# Designing an antibody Fv against a Roseivirga helix-turn-helix protein

The target is a helix-turn-helix domain-containing protein from Roseivirga, possibly just one domain of it. The binder is an antibody Fv, numbered sequentially along each chain.

Target sequence: MSKHNSNLNLQIIPEEQFNSRIDKIEGTLSELLEFVKHINKASVIPNMLTSDQVMEALNIKRWKFDQLIADGELEYIRKGRKIYVPEASIKQYFGIK

Starting Fv: VH: EVKLLESGPGLVQPSQTLSLTCTVSGFSLTSHAVSWVRQPPGKGLEWIAAIAGTGRTNYNSALKSRLSINRDTSKSQVFLKMNSLQTEDTAIYFCTREGGSEDGEYWGPGTMVTVSS VL: DIQMTQSPPSLSASLGDKVTITCQASQDISTLLAWYQQKPGKAPRQLIRYASTLELGTPSRFSGSGSGRDFSFSISNVASEDIASYYCLQEYPPKTFGAGTKLEIK

This is the structural model for those sequences.
Amino acid sequence: MSKHNSNLNLQIIPEEQFNSRIDKIEGTLSELLEFVKHINKASVIPNMLTSDQVMEALNIKRWKFDQLIADGELEYIRKGRKIYVPEASIKQYFGIK
Amino acid sequence: EVKLLESGPGLVQPSQTLSLTCTVSGFSLTSHAVSWVRQPPGKGLEWIAAIAGTGRTNYNSALKSRLSINRDTSKSQVFLKMNSLQTEDTAIYFCTREGGSEDGEYWGPGTMVTVSS
Amino acid sequence: DIQMTQSPPSLSASLGDKVTITCQASQDISTLLAWYQQKPGKAPRQLIRYASTLELGTPSRFSGSGSGRDFSFSISNVASEDIASYYCLQEYPPKTFGAGTKLEIK
Repeated sequence: MSKHNSNLNLQIIPEEQFNSRIDKIEGTLSELLEFVKHINKASVIPNMLTSDQVMEALNIKRWKFDQLIADGELEYIRKGRKIYVPEASIKQYFGIK
Repeated sequence: EVKLLESGPGLVQPSQTLSLTCTVSGFSLTSHAVSWVRQPPGKGLEWIAAIAGTGRTNYNSALKSRLSINRDTSKSQVFLKMNSLQTEDTAIYFCTREGGSEDGEYWGPGTMVTVSS
Repeated sequence: DIQMTQSPPSLSASLGDKVTITCQASQDISTLLAWYQQKPGKAPRQLIRYASTLELGTPSRFSGSGSGRDFSFSISNVASEDIASYYCLQEYPPKTFGAGTKLEIK
């Protein structure tokens, strides 16, 4: 087991709380900026997350991750059978909404 | 109530540029993705482009060099532009709102575009 | 882009039959696959998303299954209102439809 994804500095939040914050993001810029800073403050040595890392970081289940991909909200790069999400794409999702 | 309505020129000539508008109501363009799908007469469906709630765009790779999708969120409008039209671009063009967590997918009635000299 | 191979291109069924349509993806798409029904002269309607989840208002005689690359769509107890063309759609952008299956009632 590995516990060393600290370079991403991501907070795990409950899905219900995460969805509630997304609904209010338009009016709560400081909360969004702080959450994005947790995603982006780590050293930039990988600038990509796996699907599992995204789900863990955003505290979302597979069905929500799949929905974000299908809706085009998150950018992805396919390498073989694996999907990678650029960190910048996650920042854009939280910063634009 | 969610509604989508396509509008466009109907008849255009080869080599010209197609401009289509999808006017939406009942939802915000910042909360759902909108896609364009076309169907040549008597043929199957072809997904062509989408714009996500964040404004990220995606295009059918075979058409990408000729396509542009944009929006005006304050007017609830999505625009599709396709350059260098050919007769093979004759089709019904649909816009769609992709499904959300609480409801399904919605389609406009489509608008016919004929590319003919 | 991900290619979708949909089979068969057409089907002829009697009322009450069970019919099955398949789609195969050129790459692993997990369960990001939807099924659509299009009646003549109408816009398509999404019946199933995420391979097996019925959309609201989809009759229970419709079903979908599969993951990875191989997917199936079935209609049990085929009725005359099921005369339509059916399409799968893989949903990793850029998205790709299958070529379609035309269902006729004999």

The target's site comprises a helix spanning Arg62 to Asp71, an acidic loop containing Glu73 and Glu75, and a patch formed by Ile69, Tyr76 and Ile83 near Arg78 and Arg81. Heavy-chain CDR-H2 meets the acidic loop, while light-chain CDR-L3 covers the patch.

All structures and binding effects here are computed, not measured. Each mutant is compared with the reference, the best design so far.

## Heavy-chain A52N + G99M + S101T

Once these changes are in the sequence, predicted affinity is lower. Asn52 replaces alanine's close fit against the target's Gly72 and Glu73 with hydrogen bonds to the Asp71 and Gly72 backbone. Thr101 bonds to Gln67, and Met99 finds no lasting partner. Heavy-chain Gly53 and Thr54 lose hydrogen bonds to Glu73, which may outweigh the gains. The starting design remains the reference.

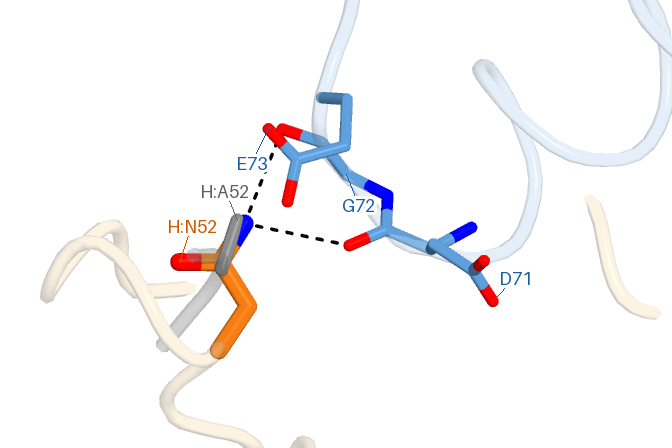
Heavy-chain A52N beside target Asp71, Gly72 and Glu73, with the old side chain gray, the new one orange and target residues blue. Dashes in these pictures mark polar contacts in a single prediction; the text follows the consensus of the predictions, so the two can differ.

## Light-chain L32F

The L32F mutant is expected to bind far less avidly than the reference. Leu32, in CDR-L1, rests against the target's Asp66, but with phenylalanine the complex cannot be placed reliably. The rigid ring may be too bulky beside the helix, and leucine stays.

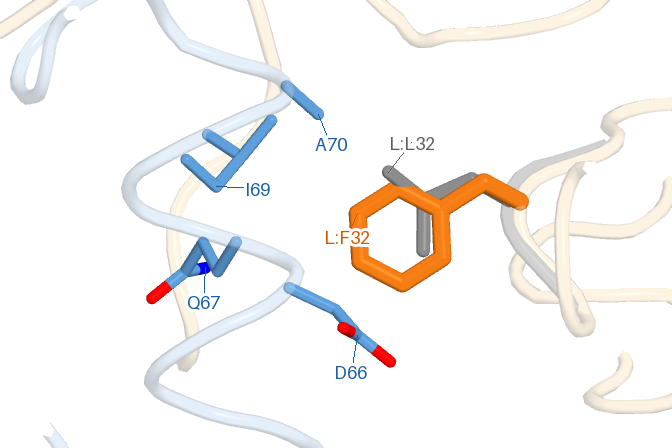
Light-chain L32F laid onto the earlier pose, with target Asp66, Gln67, Ile69 and Ala70.

## Heavy-chain T54S

Per the model, T54S probably enhances recognition of the target. Serine keeps threonine's backbone and side-chain hydrogen bonds to the target's Glu73 but gives up contact with Tyr93 and Ile96. Removing a methyl group may let CDR-H2 settle more easily, though the contacts alone do not explain the gain. This mutant becomes the reference.

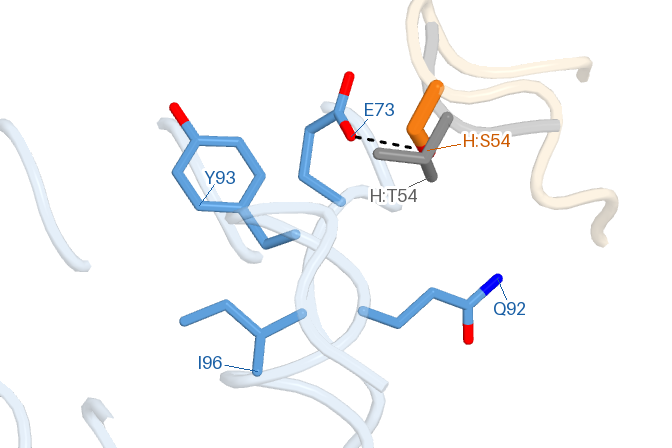
Heavy-chain T54S with target Glu73, Gln92, Tyr93 and Ile96.

## Light-chain E91Q

The E91Q variant is predicted to bind about as well as the reference. Glu91, in CDR-L3, lies against the target's Ala70, whereas glutamine only grazes Ile69 and Ala70. The charge seems unimportant beside these nonpolar residues. The change is not kept.

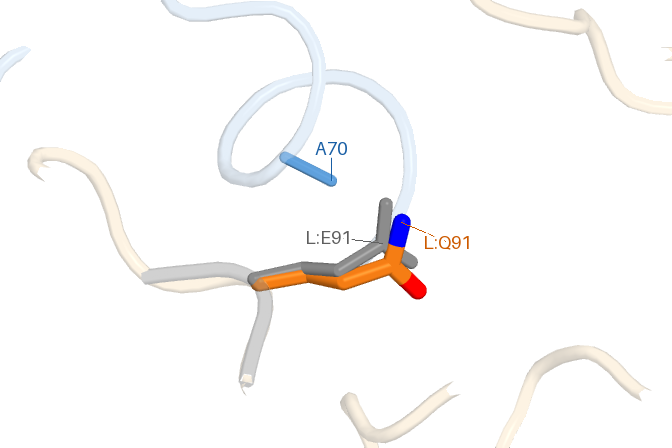
Light-chain E91Q beside target Ala70.

## Heavy-chain E98G + G99N + light-chain D28E

With these changes in place, affinity is expected to be higher. Gly98 removes a CDR-H3 carboxylate that sat close to the target's Asp71, while Asn99 merely brushes Gln67. Light-chain Glu28 keeps the backbone hydrogen bond to Arg78 and adds a salt bridge to Arg81, and light-chain Tyr50 gains a bond to the Trp63 backbone. Better charge matching is a plausible cause, although no change is isolated. All are carried forward.

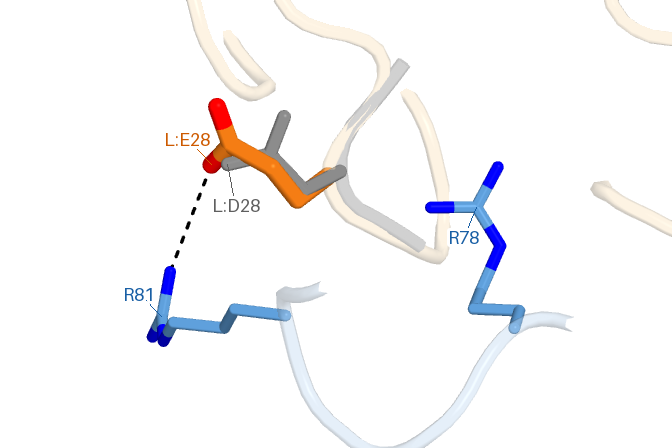
Light-chain D28E with target Arg78 and Arg81.

## Light-chain E91Q again

By prediction, this mutant should bind much as the updated reference does. Glutamine again loosens the contact with the target's Ala70 and only skims Ile69, at no apparent cost. Glu91 stays.

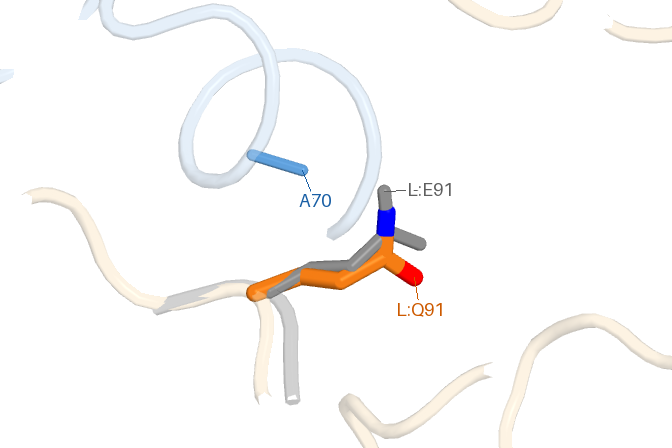
Light-chain E91Q next to target Ala70.

## Heavy-chain N99G + G100I + light-chain S30K

In the model, this combination probably improves recognition. Where Gly100 hardly reached the helix, isoleucine lies across the target's Asp66, Gln67 and Ala70. Position 99 returns to glycine and makes no stable contact. Light-chain Tyr50 moves its hydrogen bond from Trp63 to Asp66, and Glu91 draws away from Ala70.

Light-chain Lys30 brings a positive charge near the target's Arg62, normally unfavorable, so the surface buried by Ile100 is the likelier source of the gain. The whole mutant becomes the reference.

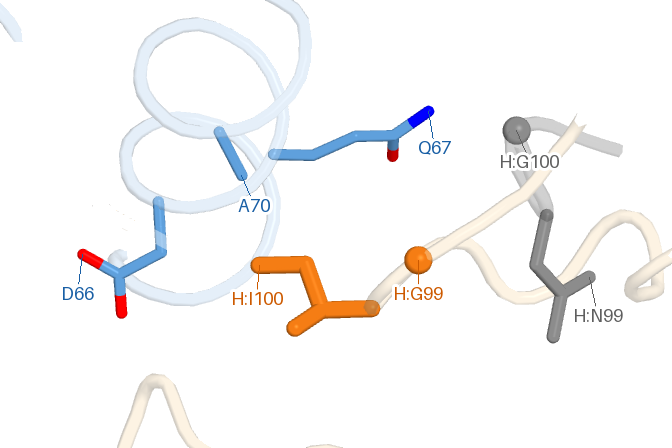
Heavy-chain G100I and N99G with target Asp66, Gln67 and Ala70, the old binder laid onto the new pose.

## Heavy-chain G53R + G98S + I100V

This variant is predicted to bind less avidly than the reference. Arg53 keeps the backbone bond to the target's Glu73 and leans on that residue, but approaches the like-charged Lys64. The shorter Val100 no longer reaches Asp66, and heavy-chain Ala52 loses Gly72. Ser98, like glycine, scarcely meets Asp71. Repulsion and reduced coverage may both contribute, and the reference stands.

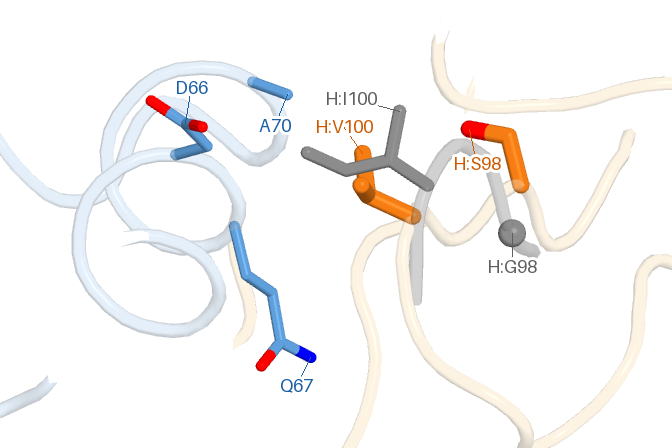
Heavy-chain I100V and G98S with target Asp66, Gln67 and Ala70.

## Heavy-chain A52G + light-chain L32I + Y92F

Once these changes are made, modelled affinity is lower. Gly52 gives up alanine's snug contact with the target's Gly72 and Glu73. Light-chain Ile32 still meets Asp66, and Phe92 covers Ile69, Tyr76 and Ile83 as tyrosine does, adding Arg78. The missing methyl at position 52 is a reasonable suspect, though untested alone. Nothing is kept.

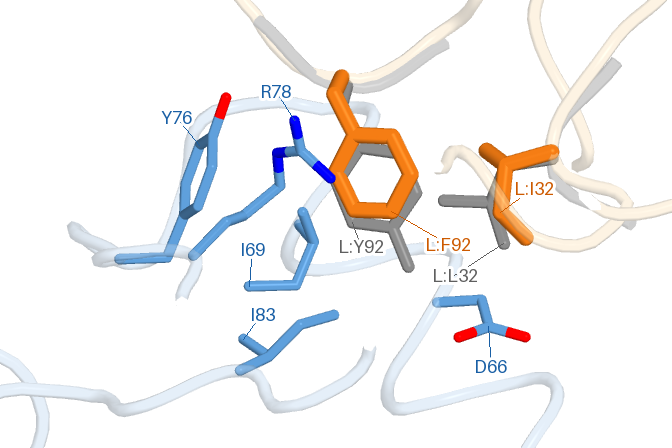
Light-chain Y92F and L32I with target Asp66, Ile69, Tyr76, Arg78 and Ile83.

## Heavy-chain R56L + light-chain Y92N + P93R

This mutant is expected to bind far less avidly than the reference, and it yields no dependable docked structure. In the reference, heavy-chain Arg56 bonds to the target's Gly72 backbone and lies along Glu75. Light-chain Tyr92 and Pro93 together cover Ile69, Ala70, Tyr76 and Ile83. The changes put a nonpolar residue by the acidic loop and polar ones over the nonpolar patch, probably mismatching both. They are discarded.

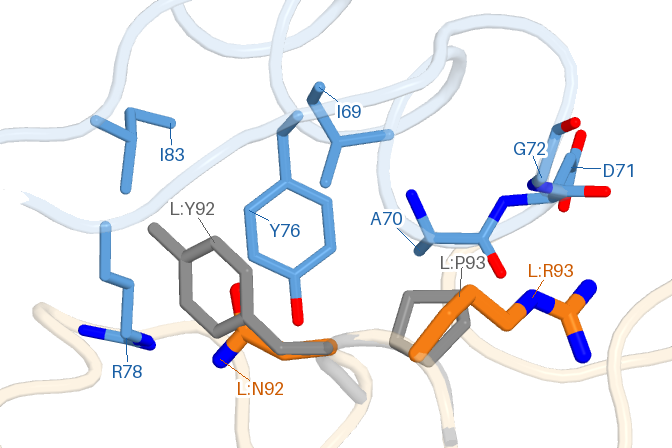
Light-chain P93R and Y92N laid onto the earlier pose, with target Ile69, Ala70, Asp71, Gly72, Tyr76, Arg78 and Ile83.

## Heavy-chain A33V + light-chain E28D + P93S

Per the model, these changes probably impair recognition severely. Heavy-chain Val33 touches the target's Asp71 as alanine does, and light-chain Asp28 retains the Arg81 salt bridge. Ser93 keeps the backbone bond to Tyr76 but exchanges proline's nonpolar contact with Ile69 and Ala70 for a bond to the Ala70 backbone. Light-chain Tyr50 also loses its bond to Asp66. Proline's fit and rigidity may be hard to replace, and the reference is unchanged.

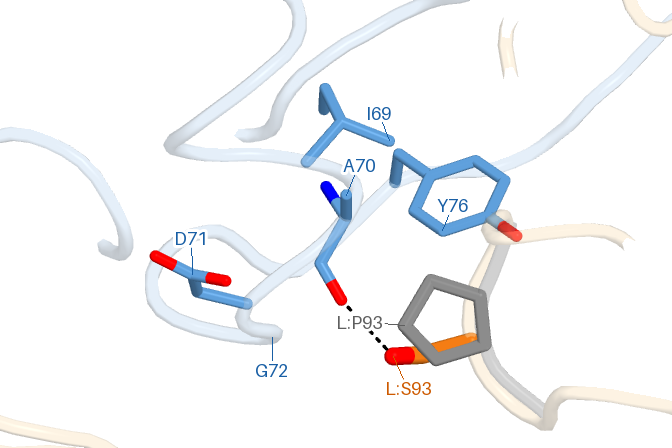
Light-chain P93S with target Ile69, Ala70, Asp71, Gly72 and Tyr76.

## Heavy-chain S54P + light-chain Y50F + E91Q

This variant is predicted to bind about as well as the reference, in a shifted pose. Pro54 trades hydrogen bonds to the target's Glu73 for contact with Glu73, Gln92 and Tyr93. Phe50 cannot bond to Asp66 but spreads over Trp63, Asp66 and Gln67, while Gln91 stays peripheral. Heavy-chain Ala33 and Arg56 pick up bonds to Glu73, and Ile100 leaves Asp66 and Ala70. Gains and losses appear to cancel, so the reference stays.

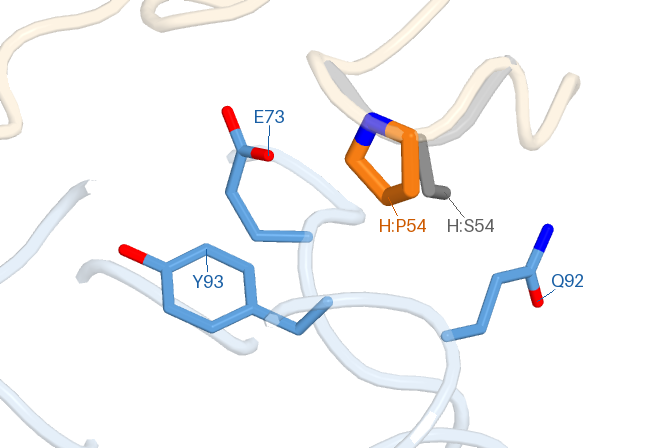
Heavy-chain S54P with target Glu73, Gln92 and Tyr93, the old binder laid onto the new pose.

## Heavy-chain G98Y

With G98Y in the sequence, predicted affinity drops. Tyrosine engages the target's Asp71 no more than glycine does, while heavy-chain Ile100 loses Ala70. Light-chain Lys30 moves away from Arg62, evidently without compensating. The large side chain may reshape CDR-H3, and Gly98 is retained.

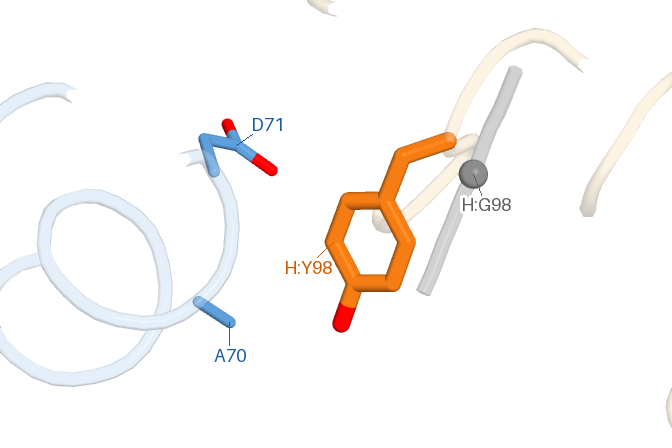
Heavy-chain G98Y with target Ala70 and Asp71, the old binder laid onto the new pose.

## Heavy-chain A52N + I100Q + light-chain P93L

This mutant is expected to bind much less avidly than the reference. Asn52 again bonds to the target's Asp71 and Gly72 backbone, but polar Gln100 only grazes the helix that isoleucine covered. Light-chain Leu93 keeps the Tyr76 backbone bond yet loses Ile69 and Ala70, and Tyr50 loses its Asp66 bond. New CDR-L1 contacts with Arg78 and Arg81 apparently cannot offset the uncovered helix. The changes are dropped.

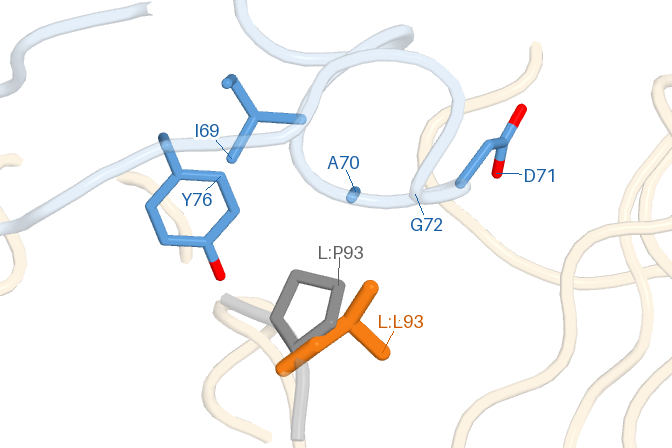
Light-chain P93L with target Ile69, Ala70, Asp71, Gly72 and Tyr76.

## Heavy-chain A33M + light-chain Y50K + Y92V

By the model, this combination probably weakens recognition greatly. Heavy-chain Met33 still contacts the target's Asp71. Light-chain Lys50, despite its complementary charge, abandons Asp66 and only brushes Trp63. Val92 reaches Ile69 and Tyr76 but not Ile83, and neighboring Pro93 loses its bond to Tyr76. Losing the aromatic rings plausibly explains the decline, and the reference holds.

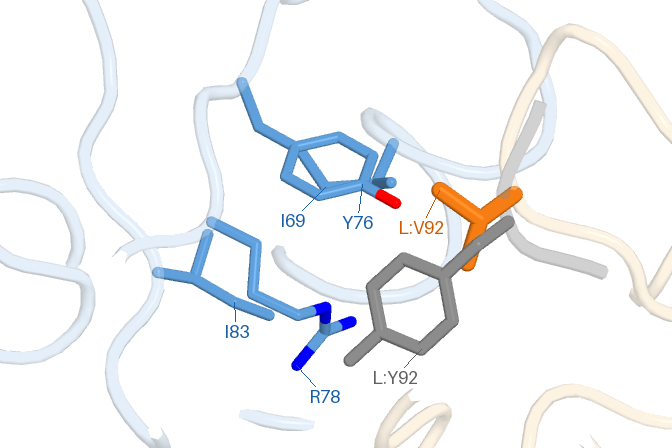
Light-chain Y92V with target Ile69, Tyr76, Arg78 and Ile83.

## The best design and what the target favors

The best design carries heavy-chain T54S + E98G + G100I and light-chain D28E + S30K. It is predicted to bind far better than the starting Fv, with a confidently modelled interface.

Final Fv: VH: EVKLLESGPGLVQPSQTLSLTCTVSGFSLTSHAVSWVRQPPGKGLEWIAAIAGSGRTNYNSALKSRLSINRDTSKSQVFLKMNSLQTEDTAIYFCTRGGISEDGEYWGPGTMVTVSS VL: DIQMTQSPPSLSASLGDKVTITCQASQEIKTLLAWYQQKPGKAPRQLIRYASTLELGTPSRFSGSGSGRDFSFSISNVASEDIASYYCLQEYPPKTFGAGTKLEIK

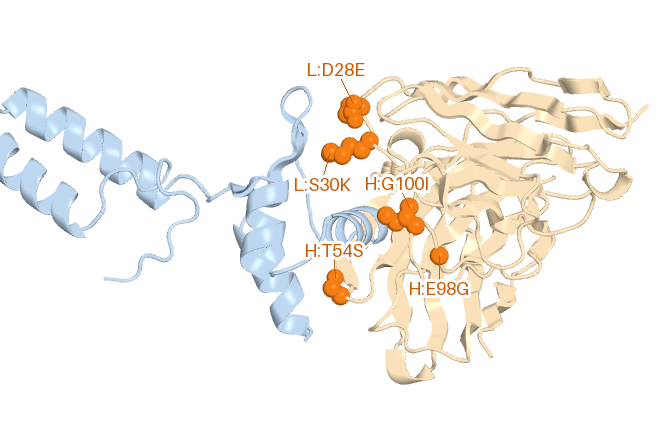
The final complex, with the target pale blue, the binder pale orange and side chains differing from the start as orange spheres.

The predictions favor nonpolar coverage of the target's helix and adjoining patch. That means an aromatic ring at light-chain 92 over Ile69, Tyr76 and Ile83, proline at light-chain 93, and isoleucine at heavy-chain 100. Every mutant lacking Pro93 fares far worse in the model, although each carries other changes. Near Asp66, the predictions favor leucine at light-chain 32 and an aromatic residue at 50.

At the acidic loop, they favor small heavy-chain Ala52, Gly53 and Ser54 around Glu73, with Arg56 alongside Glu75. Glycine suits heavy-chain 98, and an acidic residue at light-chain 28 complements Arg81. They argue against bulk at light-chain 32 or heavy-chain 98 and, less directly, against a carboxylate near Asp71 or trading close nonpolar contacts for extra hydrogen bonds.